# Nanobody design against an Aequorivita YceI-like protein

The target was the lipid/polyisoprenoid-binding YceI-like domain-containing protein from Aequorivita.

Target sequence: MNPFILCCLVFILSLKGWTQNDFKTKTVQILASSELFIKGDTNISEFNCNFNTLYLGEFKLVTYSKKENEIRFKDAILSLKNKGFDCGNSAINKDFHSLLKTKEYPIITLELTEITLNEYKKGTARVKITIAGTKKEYSFPIDFFSSPINRYVGKLKLDIRDFNLEPPKKMFGLIVIDEKIEINFDLVAEIF

Starting nanobody, numbered sequentially rather than by an antibody scheme: QVQLQESGGGLVQPGGSLRLSCAASGFTFSLYNMYWVRQAPEKGLEWVSTITYIKGIAYYKDSVKGRFTVSRDNAKNTLYLQMNSLKPEDAAQYYCARTEVNRRELSVSLYRGQGTQVTVSS

Here is the predicted structure of the unmutated complex.
């Protein structure tokens, strides 16, 4: 064993011990009935790129701590393979992959770090998003329903230029793709 | 159109066995967690068992553990509940179910079939 690797493992274990007094771990499955899509616009039309949520059905361990009106999460990560999106048209799919630099960065990562409960069935989610190697943090409103099955609904608006991406121009600039996109999700989850 | 058709209920003596079946159509059965729920007269709906679509992991209400076995056959789009060592308290209308999401309303419910009656008499 490389001594450097062993030292890093010991450090990680020490940090974990300090935070576990208030944390619980649950097994979570995101069900195939969920929806996730990216909505975008051009000067002439809208488009939707739907994610195949069958890729999200693997069991995940999610660690969380709830205090009053705040839920903090550890390791609540969704990994979205860019190839799992279908924009409904082969030409749009090619533009989508070119825009996101899928060849170099094949995965979008969404890490849920916090939910603040505002009122009945409403909250604010804090998420770290990695697109094309750039990580950004967002807060946005969500609606949720718990029991007997959990459901989380929200829209996350972002500007692709925050991730050092530029919308392509089509047909010599006659078609302009809007840099603002919206990630829509309606996640149905079972907690075991 | 989603359809769930339960069968296999009947009259059995205490300690007896029954095998319930649920034929599914109108959806991709292999991609859904499936549930058995039951309702006795003048009682609420009660969860009995869950079987997941990934790895077929089974979960049971404590009172039926060791007596009931849930299984699925994805090639036949069929859910099963093998019920052994039946007790009078197991008498109920049994339903198979899957999740149903209403996009118009913020809700998730269980879609269930018409059910099949299990009667346990001494």
């Amino acid at each position: 064993m490389n001594p450097f690797i062993l030292c890093c493992l010991v450090f990680i274990l020490s940090l974990k011990g300090w935070t576990q007094n208030d944390f619980k771990t649950k097994t979570v499955q995101i069900l195939a009935s969920s929806e996730l899509f990216i909505k975008g616009d051009t000067n002439i039309s809208e488009f939707n790129c739907n994610f195949n949520t069958l890729y999200l059905g693997e069991f995940k361990l999610v660690t969380y701590s709830k205090k009053e009106n705040e839920i903090r999460f550890k390791d609540a990560i969704l990994s979205l393979k860019n190839k799992g999106f279908d924009c409904g048209n082969s030409a749009i799919n090619k533009d989508f992959h070119s825009l996101l630099k899928t060849k170099e960065y094949p995965i979008i990562t969404l890490e849920l770090t916090e939910i603040t409960l505002n009122e009945y069935k409403k909250g604010t989610a804090r998420v770290k998003i990695t697109i094309a190697g750039t990580k950004k943090e967002y807060s946005f409103p969500i609606d949720f329903f718990s029991s007997p099955i959990n459901r989380y609904v929200g829209k996350l608006k972002l500007d692709i230029r925050d991730f050092n991406l530029e919308p392509p121009k089509k047909m010599f600039g006659l078609i302009v793709i809007d840099e603002k996109i919206e990630i829509n999700f309606d996640l149905v989850a079972e907690i075991f | 159109q989603v359809q769930l058709q339960e069968s296999g209920g009947g009259l059995v003596q205490p300690g007896g066995s029954l095998r319930l079946s649920c034929a599914a159509s109108g959806f991709t059965f292999s991609l859904y967690n499936m549930y058995w729920v039951r309702q006795a007269p003048e009682k609420g709906l009660e969860w009995v068992s869950t079987i997941t679509y990934i790895k077929g992991i089974a979960y049971y209400k404590d009172s039926v553990k060791g007596r009931f076995t849930v299984s699925r056959d994805n090639a036949k789009n069929t859910l099963y509940l093998q019920m052994n060592s039946l007790k009078p308290e197991d008498a109920a209308q049994y339903y198979c179910a899957r999740t149903e999401v209403n996009r118009r309303e913020l809700s998730v419910s269980l879609y269930r079939g018409q059910g099949t009656q299990v009667t346990v008499s001494s």

All structures and binding effects here came from computation, not from experiment.

## Step 1: Asn33Pro/Tyr35His

With Asn33Pro/Tyr35His, the binder was predicted to bind far more weakly than the starting design, which remained the current lead. Both CDR1 residues had hydrogen-bonded to target Glu190, and Asn33 also to target Gln29. The variant had no reliable pose, but proline cannot donate a hydrogen bond, and the shorter histidine may not have reached the carboxylate.

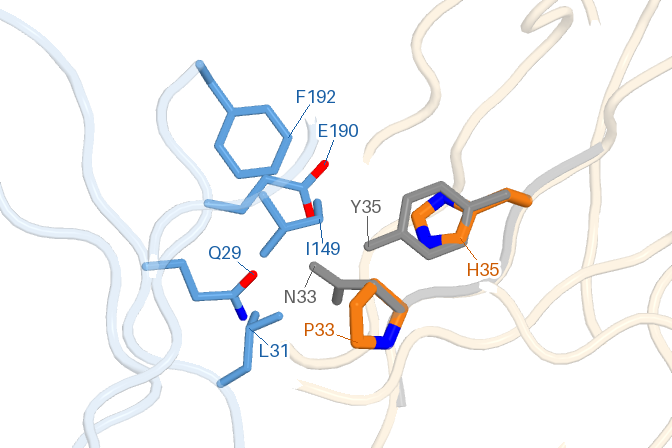
Asn33Pro/Tyr35His overlaid on the earlier pose, with old side chains gray, new ones orange, and target residues, including Gln29 and Glu190, blue. These views use one predicted model apiece and draw its polar contacts as dashes; the description keeps to bonds found in a majority of the models.

## Step 2: Asn33Ser/Ile54His

The model indicated that Asn33Ser/Ile54His greatly weakened the interface. It could not place the variant with confidence. Serine may have been too short to bridge target Gln29 and Glu190, while histidine put a polar ring where CDR2 Ile54 had rested against target Gly57 and Phe59. Either could have caused the loss.

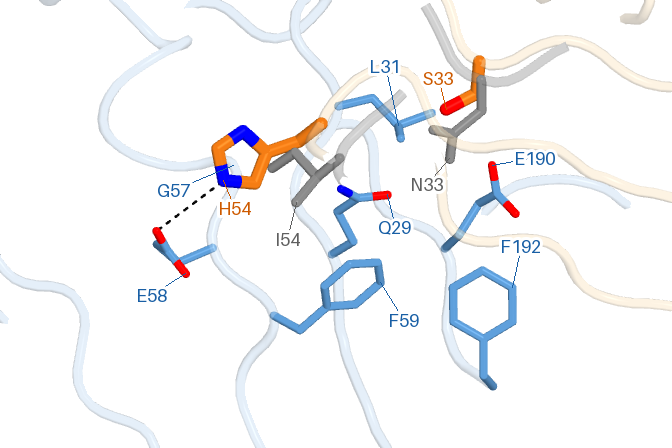
Asn33Ser/Ile54His with target Gln29, Gly57, Phe59 and Glu190.

## Step 3: Arg103Thr

Arg103Thr was classed as strongly affinity-reducing in the prediction. Arg103 in CDR3 had formed salt bridges with target Glu35 and Asp186 and a hydrogen bond to the backbone of target Ser33. No dependable pose emerged with the short, neutral threonine, suggesting that these bonds outweighed any repulsion from nearby target Arg151.

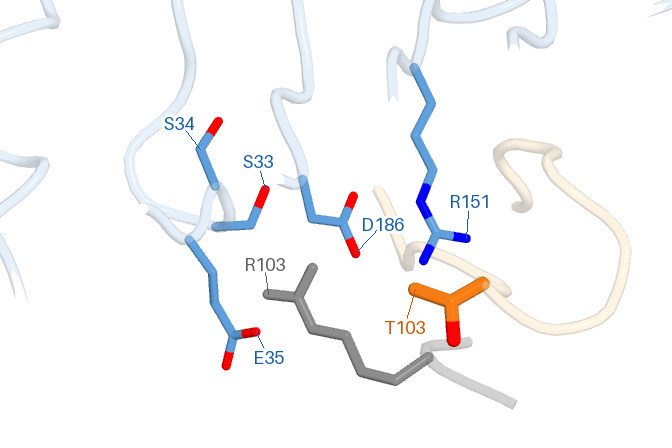
Arg103Thr overlaid on the earlier pose, with target Ser33, Glu35, Arg151 and Asp186.

## Step 4: Thr50Ile

The Thr50Ile binder was predicted to bind about as strongly as the current lead and was not kept. Thr50 in CDR2 had only grazed target Glu190. Isoleucine made a nonpolar contact with target Phe192, but binder Asn33 lost its hydrogen bond to target Glu190, so gain and loss may have cancelled.

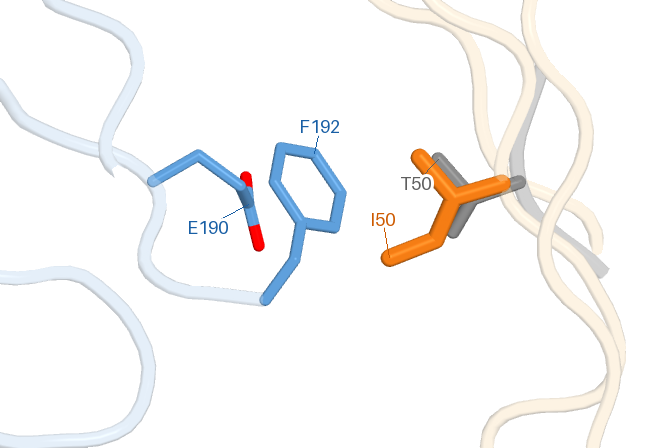
Thr50Ile with target Glu190 and Phe192.

## Step 5: Tyr35Met/Leu106Asn

In the model, Tyr35Met/Leu106Asn weakened the interface severely. Methionine lacked the hydroxyl that Tyr35 had offered target Glu190. Asparagine put a polar amide where CDR3 Leu106 had lain against target Asp143, Arg151 and Val153. Both were plausible costs, although the new pose was too uncertain to interpret.

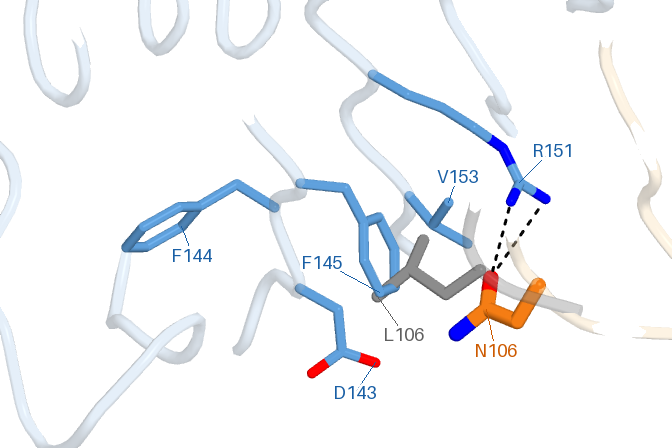
Leu106Asn with target Asp143, Arg151 and Val153.

## Step 6: Leu31Val/Tyr35Leu

The prediction classed Leu31Val/Tyr35Leu as affinity-reducing. Valine shortened the CDR1 side chain that had touched target Leu54, and leucine could not reproduce the hydrogen bond from Tyr35 to target Glu190. The variant's own contacts were unresolved, and neither substitution could be singled out.

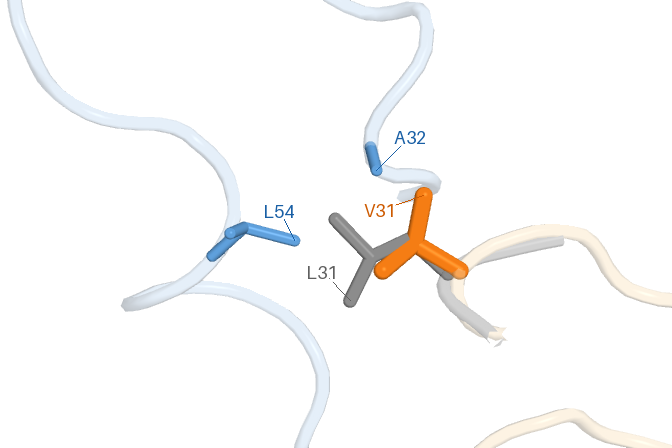
Leu31Val with target Ala32 and Leu54.

## Step 7: Asn33Leu/Tyr35Asn

With Asn33Leu/Tyr35Asn, computed binding was far weaker than for the current lead. No trustworthy pose was found. Leucine is close to asparagine in size, but its side chain cannot hydrogen-bond to target Gln29 or Glu190. The new asparagine at binder position 35 was polar, yet probably lacked tyrosine's reach.

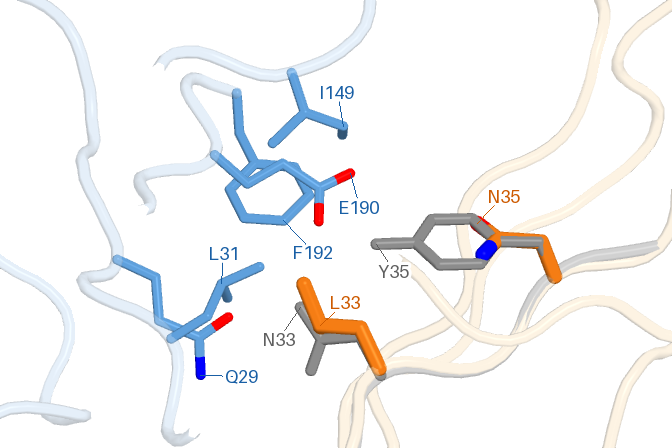
Asn33Leu/Tyr35Asn overlaid on the earlier pose, with target Gln29 and Glu190.

## Step 8: Ser107Thr

According to the model, Ser107Thr left the interface about as strong as before, and the current lead stood. Both residues bonded to target Arg151 through the CDR3 backbone, which probably explains why an extra methyl mattered little. Binder Leu106 lost contact with target Asp143 at no evident net cost.

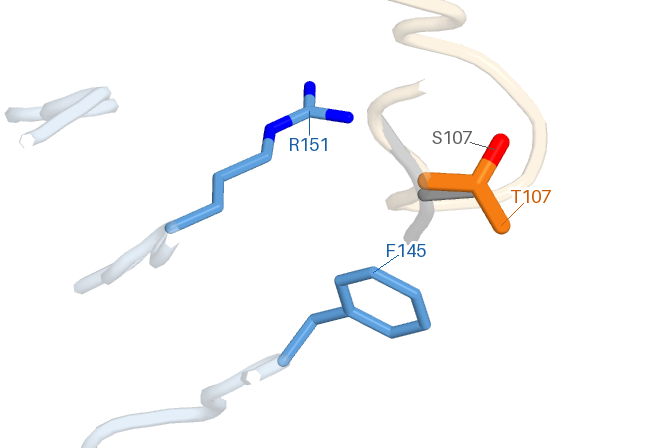
Ser107Thr with target Phe145 and Arg151.

## Step 9: Tyr59Thr/Leu106Phe

Tyr59Thr/Leu106Phe was predicted to be strongly affinity-reducing. Threonine removed the CDR2 ring that had leaned on target Phe192, and phenylalanine may have been too bulky for leucine's place against target Asp143, Arg151 and Val153. Without a credible pose or single substitutions, the two effects could not be separated.

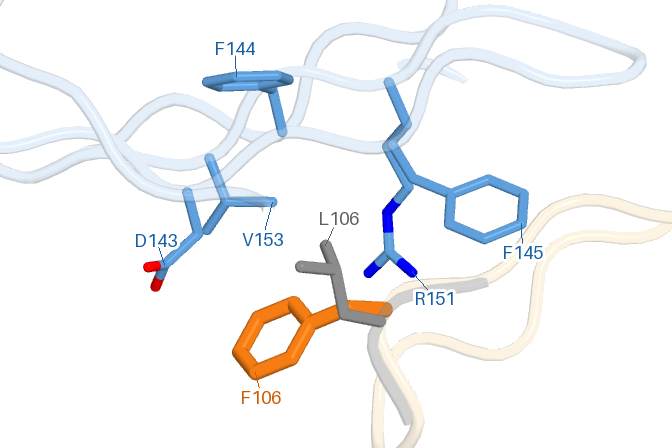
Leu106Phe with target Asp143, Phe145, Arg151 and Val153.

## Step 10: Ser107Glu

The Ser107Glu binder was predicted to bind more strongly than the current lead and replaced it. Where serine had made a backbone hydrogen bond to target Arg151, glutamate formed a salt bridge with target Lys121 and lay against target Phe145. Its length and charge probably suited this pairing of a lysine and an aromatic ring.

Binder Leu106 also gained contact with target Lys121 and traded its packing against target Arg151 for a backbone hydrogen bond. Binder Arg103 lost its salt bridge to target Glu35.

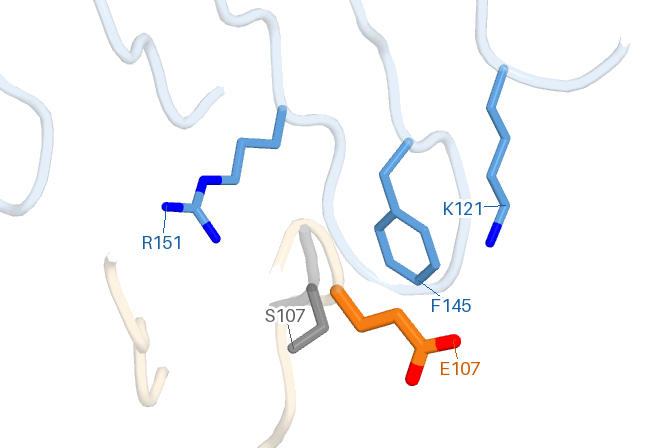
Ser107Glu with target Lys121, Phe145 and Arg151.

## Step 11: Val101Ala/Glu105Arg

The model indicated that Val101Ala/Glu105Arg weakened the interface. The contacts did not explain why. Binder residue 101 still brushed target Ser33, Arg151 and Val188, residue 105 kept its backbone bond to Arg151, and binder Arg103 regained its salt bridge to target Glu35. Added positive charge near target Arg151 was one possible cost.

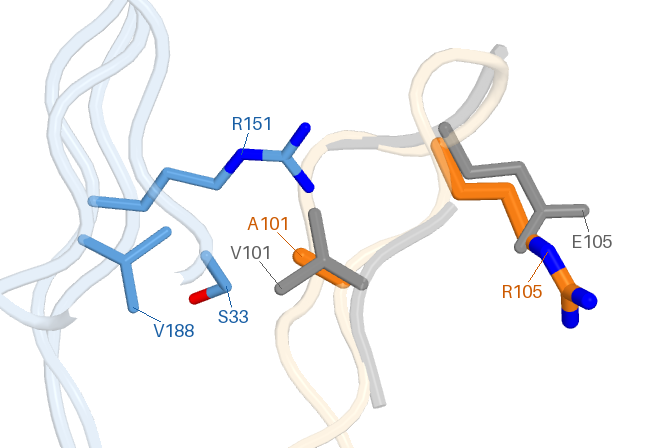
Val101Ala/Glu105Arg with target Ser33, Arg151 and Val188.

## Step 12: Leu31Tyr/Ile54Leu

Leu31Tyr/Ile54Leu was classed as affinity-enhancing in the prediction and joined Ser107Glu in the current lead. Binder Tyr31 kept the contact with target Leu54, while binder Leu54 touched target Gly57 but no longer Phe59.

The new contacts came from unchanged binder Tyr53, which settled against target Gln29 and Leu31 and hydrogen-bonded to the backbone of target Ile30. The pair may therefore have acted indirectly, by seating this neighbouring ring better.

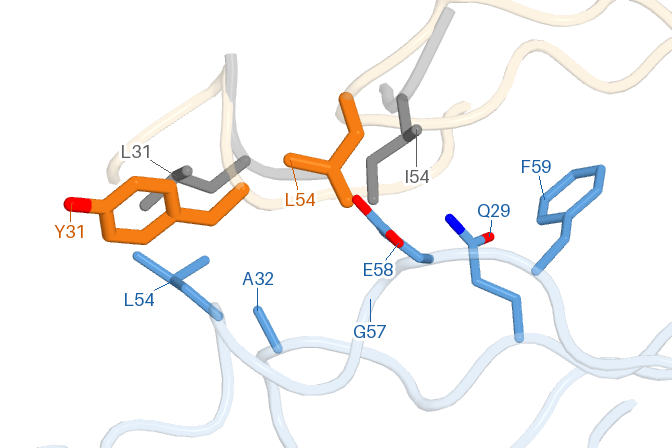
Leu31Tyr/Ile54Leu with target Gln29, Leu54, Gly57 and Phe59.

## Step 13: Tyr35Pro/Arg103Asn

With Tyr35Pro/Arg103Asn, predicted binding fell far below that of the current lead. The variant had no well-defined pose. Proline could not replace the hydrogen bond from Tyr35 to target Glu190 and may have distorted the backbone, while neutral asparagine could not maintain the salt bridge from Arg103 to target Asp186.

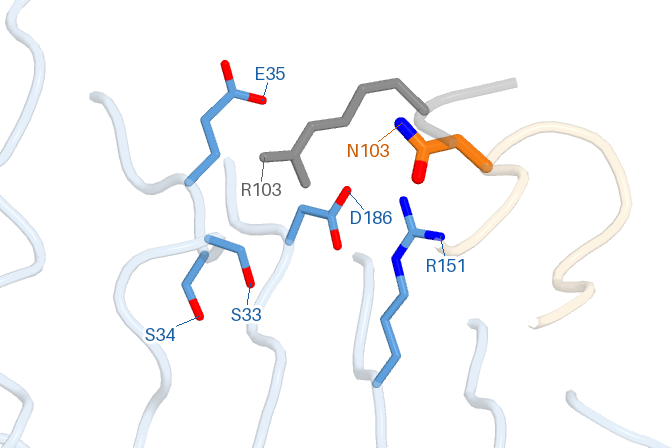
Arg103Asn overlaid on the earlier pose, with target Ser33, Glu35 and Asp186.

## Step 14: Tyr53Leu

In the model, Tyr53Leu greatly weakened the interface. The tyrosine had nestled among target Gln29, Leu31, Ala32 and Gly57 and bonded to the backbone of target Ile30. Leucine gave no reliable pose, suggesting that this site needed the broad ring, its hydroxyl or both.

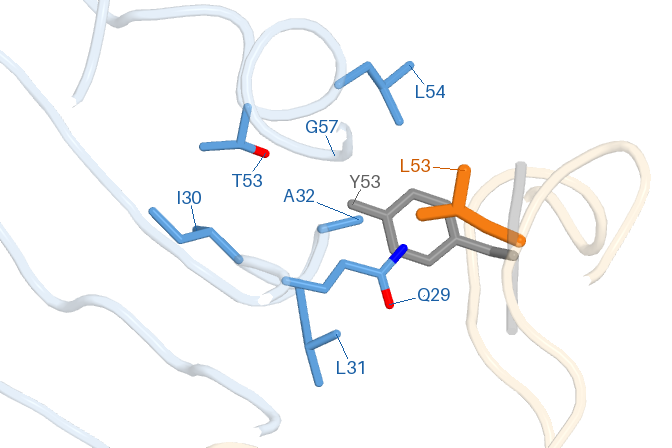
Tyr53Leu with target Gln29, Ile30, Leu31, Ala32 and Gly57.

## Step 15: Asn33Phe

The prediction classed Asn33Phe as strongly affinity-reducing. A large nonpolar ring replaced the amide that had bonded to target Gln29 and Glu190, and the binder could no longer be placed confidently. Changing position 33 alone was thus enough for a large loss, probably through missing hydrogen bonds, crowding or both.

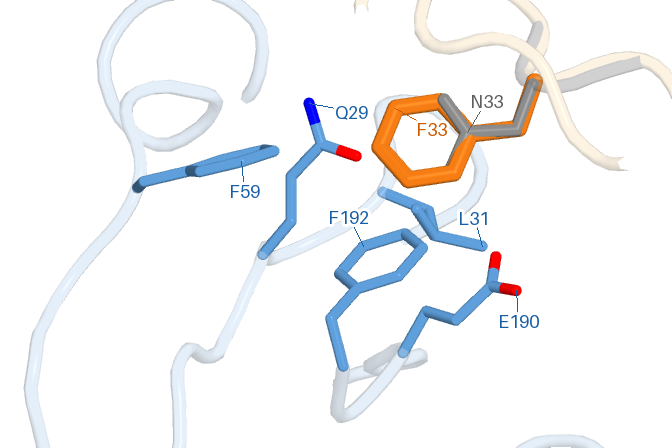
Asn33Phe overlaid on the earlier pose, with target Gln29, Glu190 and Phe192.

## Step 16: Leu106Ile/Ser109Arg

The Leu106Ile/Ser109Arg binder was computed to bind more strongly than the current lead, and both substitutions were carried forward. Ile106 kept leucine's contacts with target Lys121, Asp143, Phe144 and Phe145 and its backbone bond to Arg151, and added packing against target Arg151 and Val153. The salt bridge from binder Glu107 to target Lys121, which had lapsed, reappeared.

Neither residue at binder position 109 touched the target consistently. A closer fit of the β-branched isoleucine was a plausible reason for the gain, but Arg109 may also have contributed.

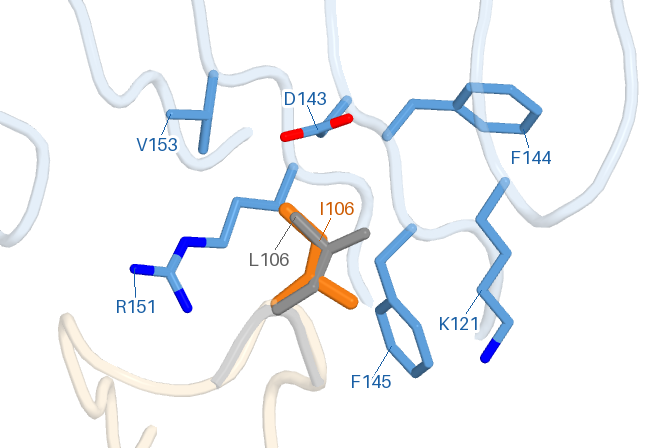
Leu106Ile with target Lys121, Asp143, Phe144, Phe145, Arg151 and Val153.

## Step 17: Glu100Val/Glu105Asp

According to the model, Glu100Val/Glu105Asp left interface strength about unchanged, and the pair was not kept. Binder position 100 had no lasting target contact either way, and Asp105 preserved both the negative charge and the backbone bond to target Arg151. Binder Glu107 lost its salt bridge to target Lys121 without an evident penalty.

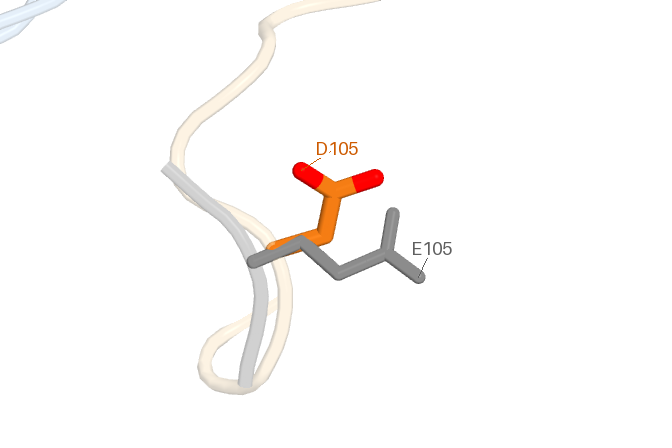
Glu105Asp, with no target residue close enough to be drawn.

## Step 18: Glu105Ala/Glu107Ser

Glu105Ala/Glu107Ser was predicted to be strongly affinity-reducing. Ala105 lost the backbone bond to target Arg151. Ser107 recovered its original backbone bond to that residue but gave up glutamate's contacts with target Lys121 and Phe145. Between them, binder Ile106 lost its hold on target Phe144 and Arg151, suggesting that this stretch of CDR3 had shifted. The result agreed with step 10, although the alanine may have shared responsibility.

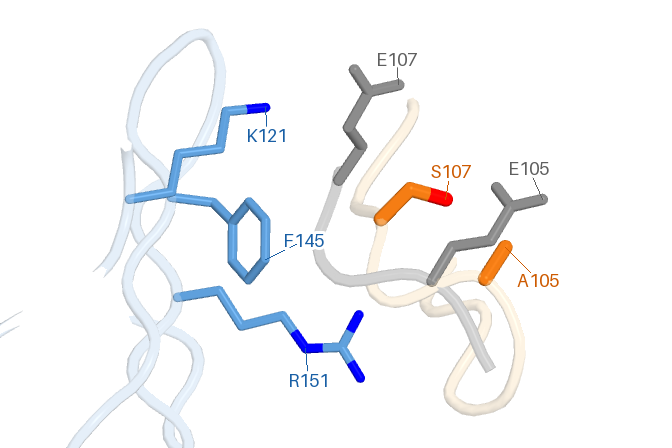
Glu105Ala/Glu107Ser with target Lys121, Phe145 and Arg151.

## The resulting design

The best design came from step 16 and carried Leu31Tyr/Ile54Leu/Leu106Ile/Ser107Glu/Ser109Arg. It was predicted to bind far more strongly than the starting nanobody, with a confidently modelled interface.

Final sequence: QVQLQESGGGLVQPGGSLRLSCAASGFTFSYYNMYWVRQAPEKGLEWVSTITYLKGIAYYKDSVKGRFTVSRDNAKNTLYLQMNSLKPEDAAQYYCARTEVNRREIEVRLYRGQGTQVTVSS

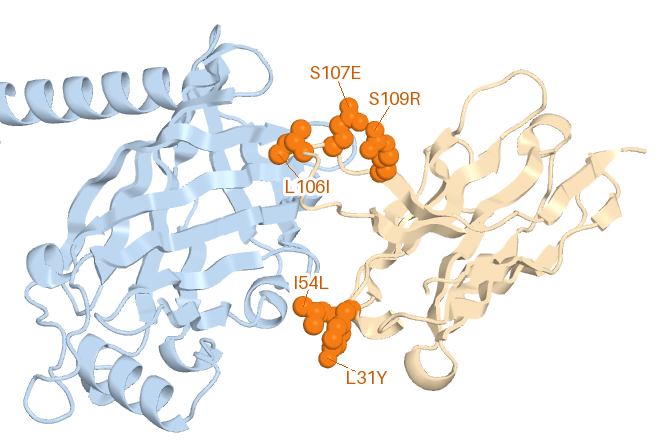
The whole final complex, with the target pale blue, the binder pale orange and side chains that differ from the start as orange spheres.

## What this target wants from a binder

The predictions favored hydrogen-bond donors and positive charge opposite the target's acidic strand residues: binder Asn33 and Tyr35 at target Glu190, and binder Arg103 at target Asp186. They also favored binder Tyr53, which combined ring packing with a bond to the backbone of target Ile30. Single substitutions supported the roles of Asn33, Tyr53 and Arg103. Tyr35 was only changed in pairs, all of which lowered predicted binding.

In CDR3, the favored arrangement was a branched aliphatic residue at 106, against target Asp143 to Phe145 and Val153, followed by glutamate at 107 near target Lys121 and Phe145. Backbone bonds from binder residues 102, 105 and 106 held target Arg151. Binder Thr52, Ile57 and Tyr59 covered the aromatic patch of target Phe59 and Phe192. Binder Tyr31 with Leu54, and Ile106 with Arg109, were supported only as pairs.

The predictions argued against replacing the polar anchors with shorter or nonpolar side chains. More tentatively, since the evidence came from paired substitutions, they disfavored a polar or aromatic residue at binder position 106 and loss of the negative charge at 105.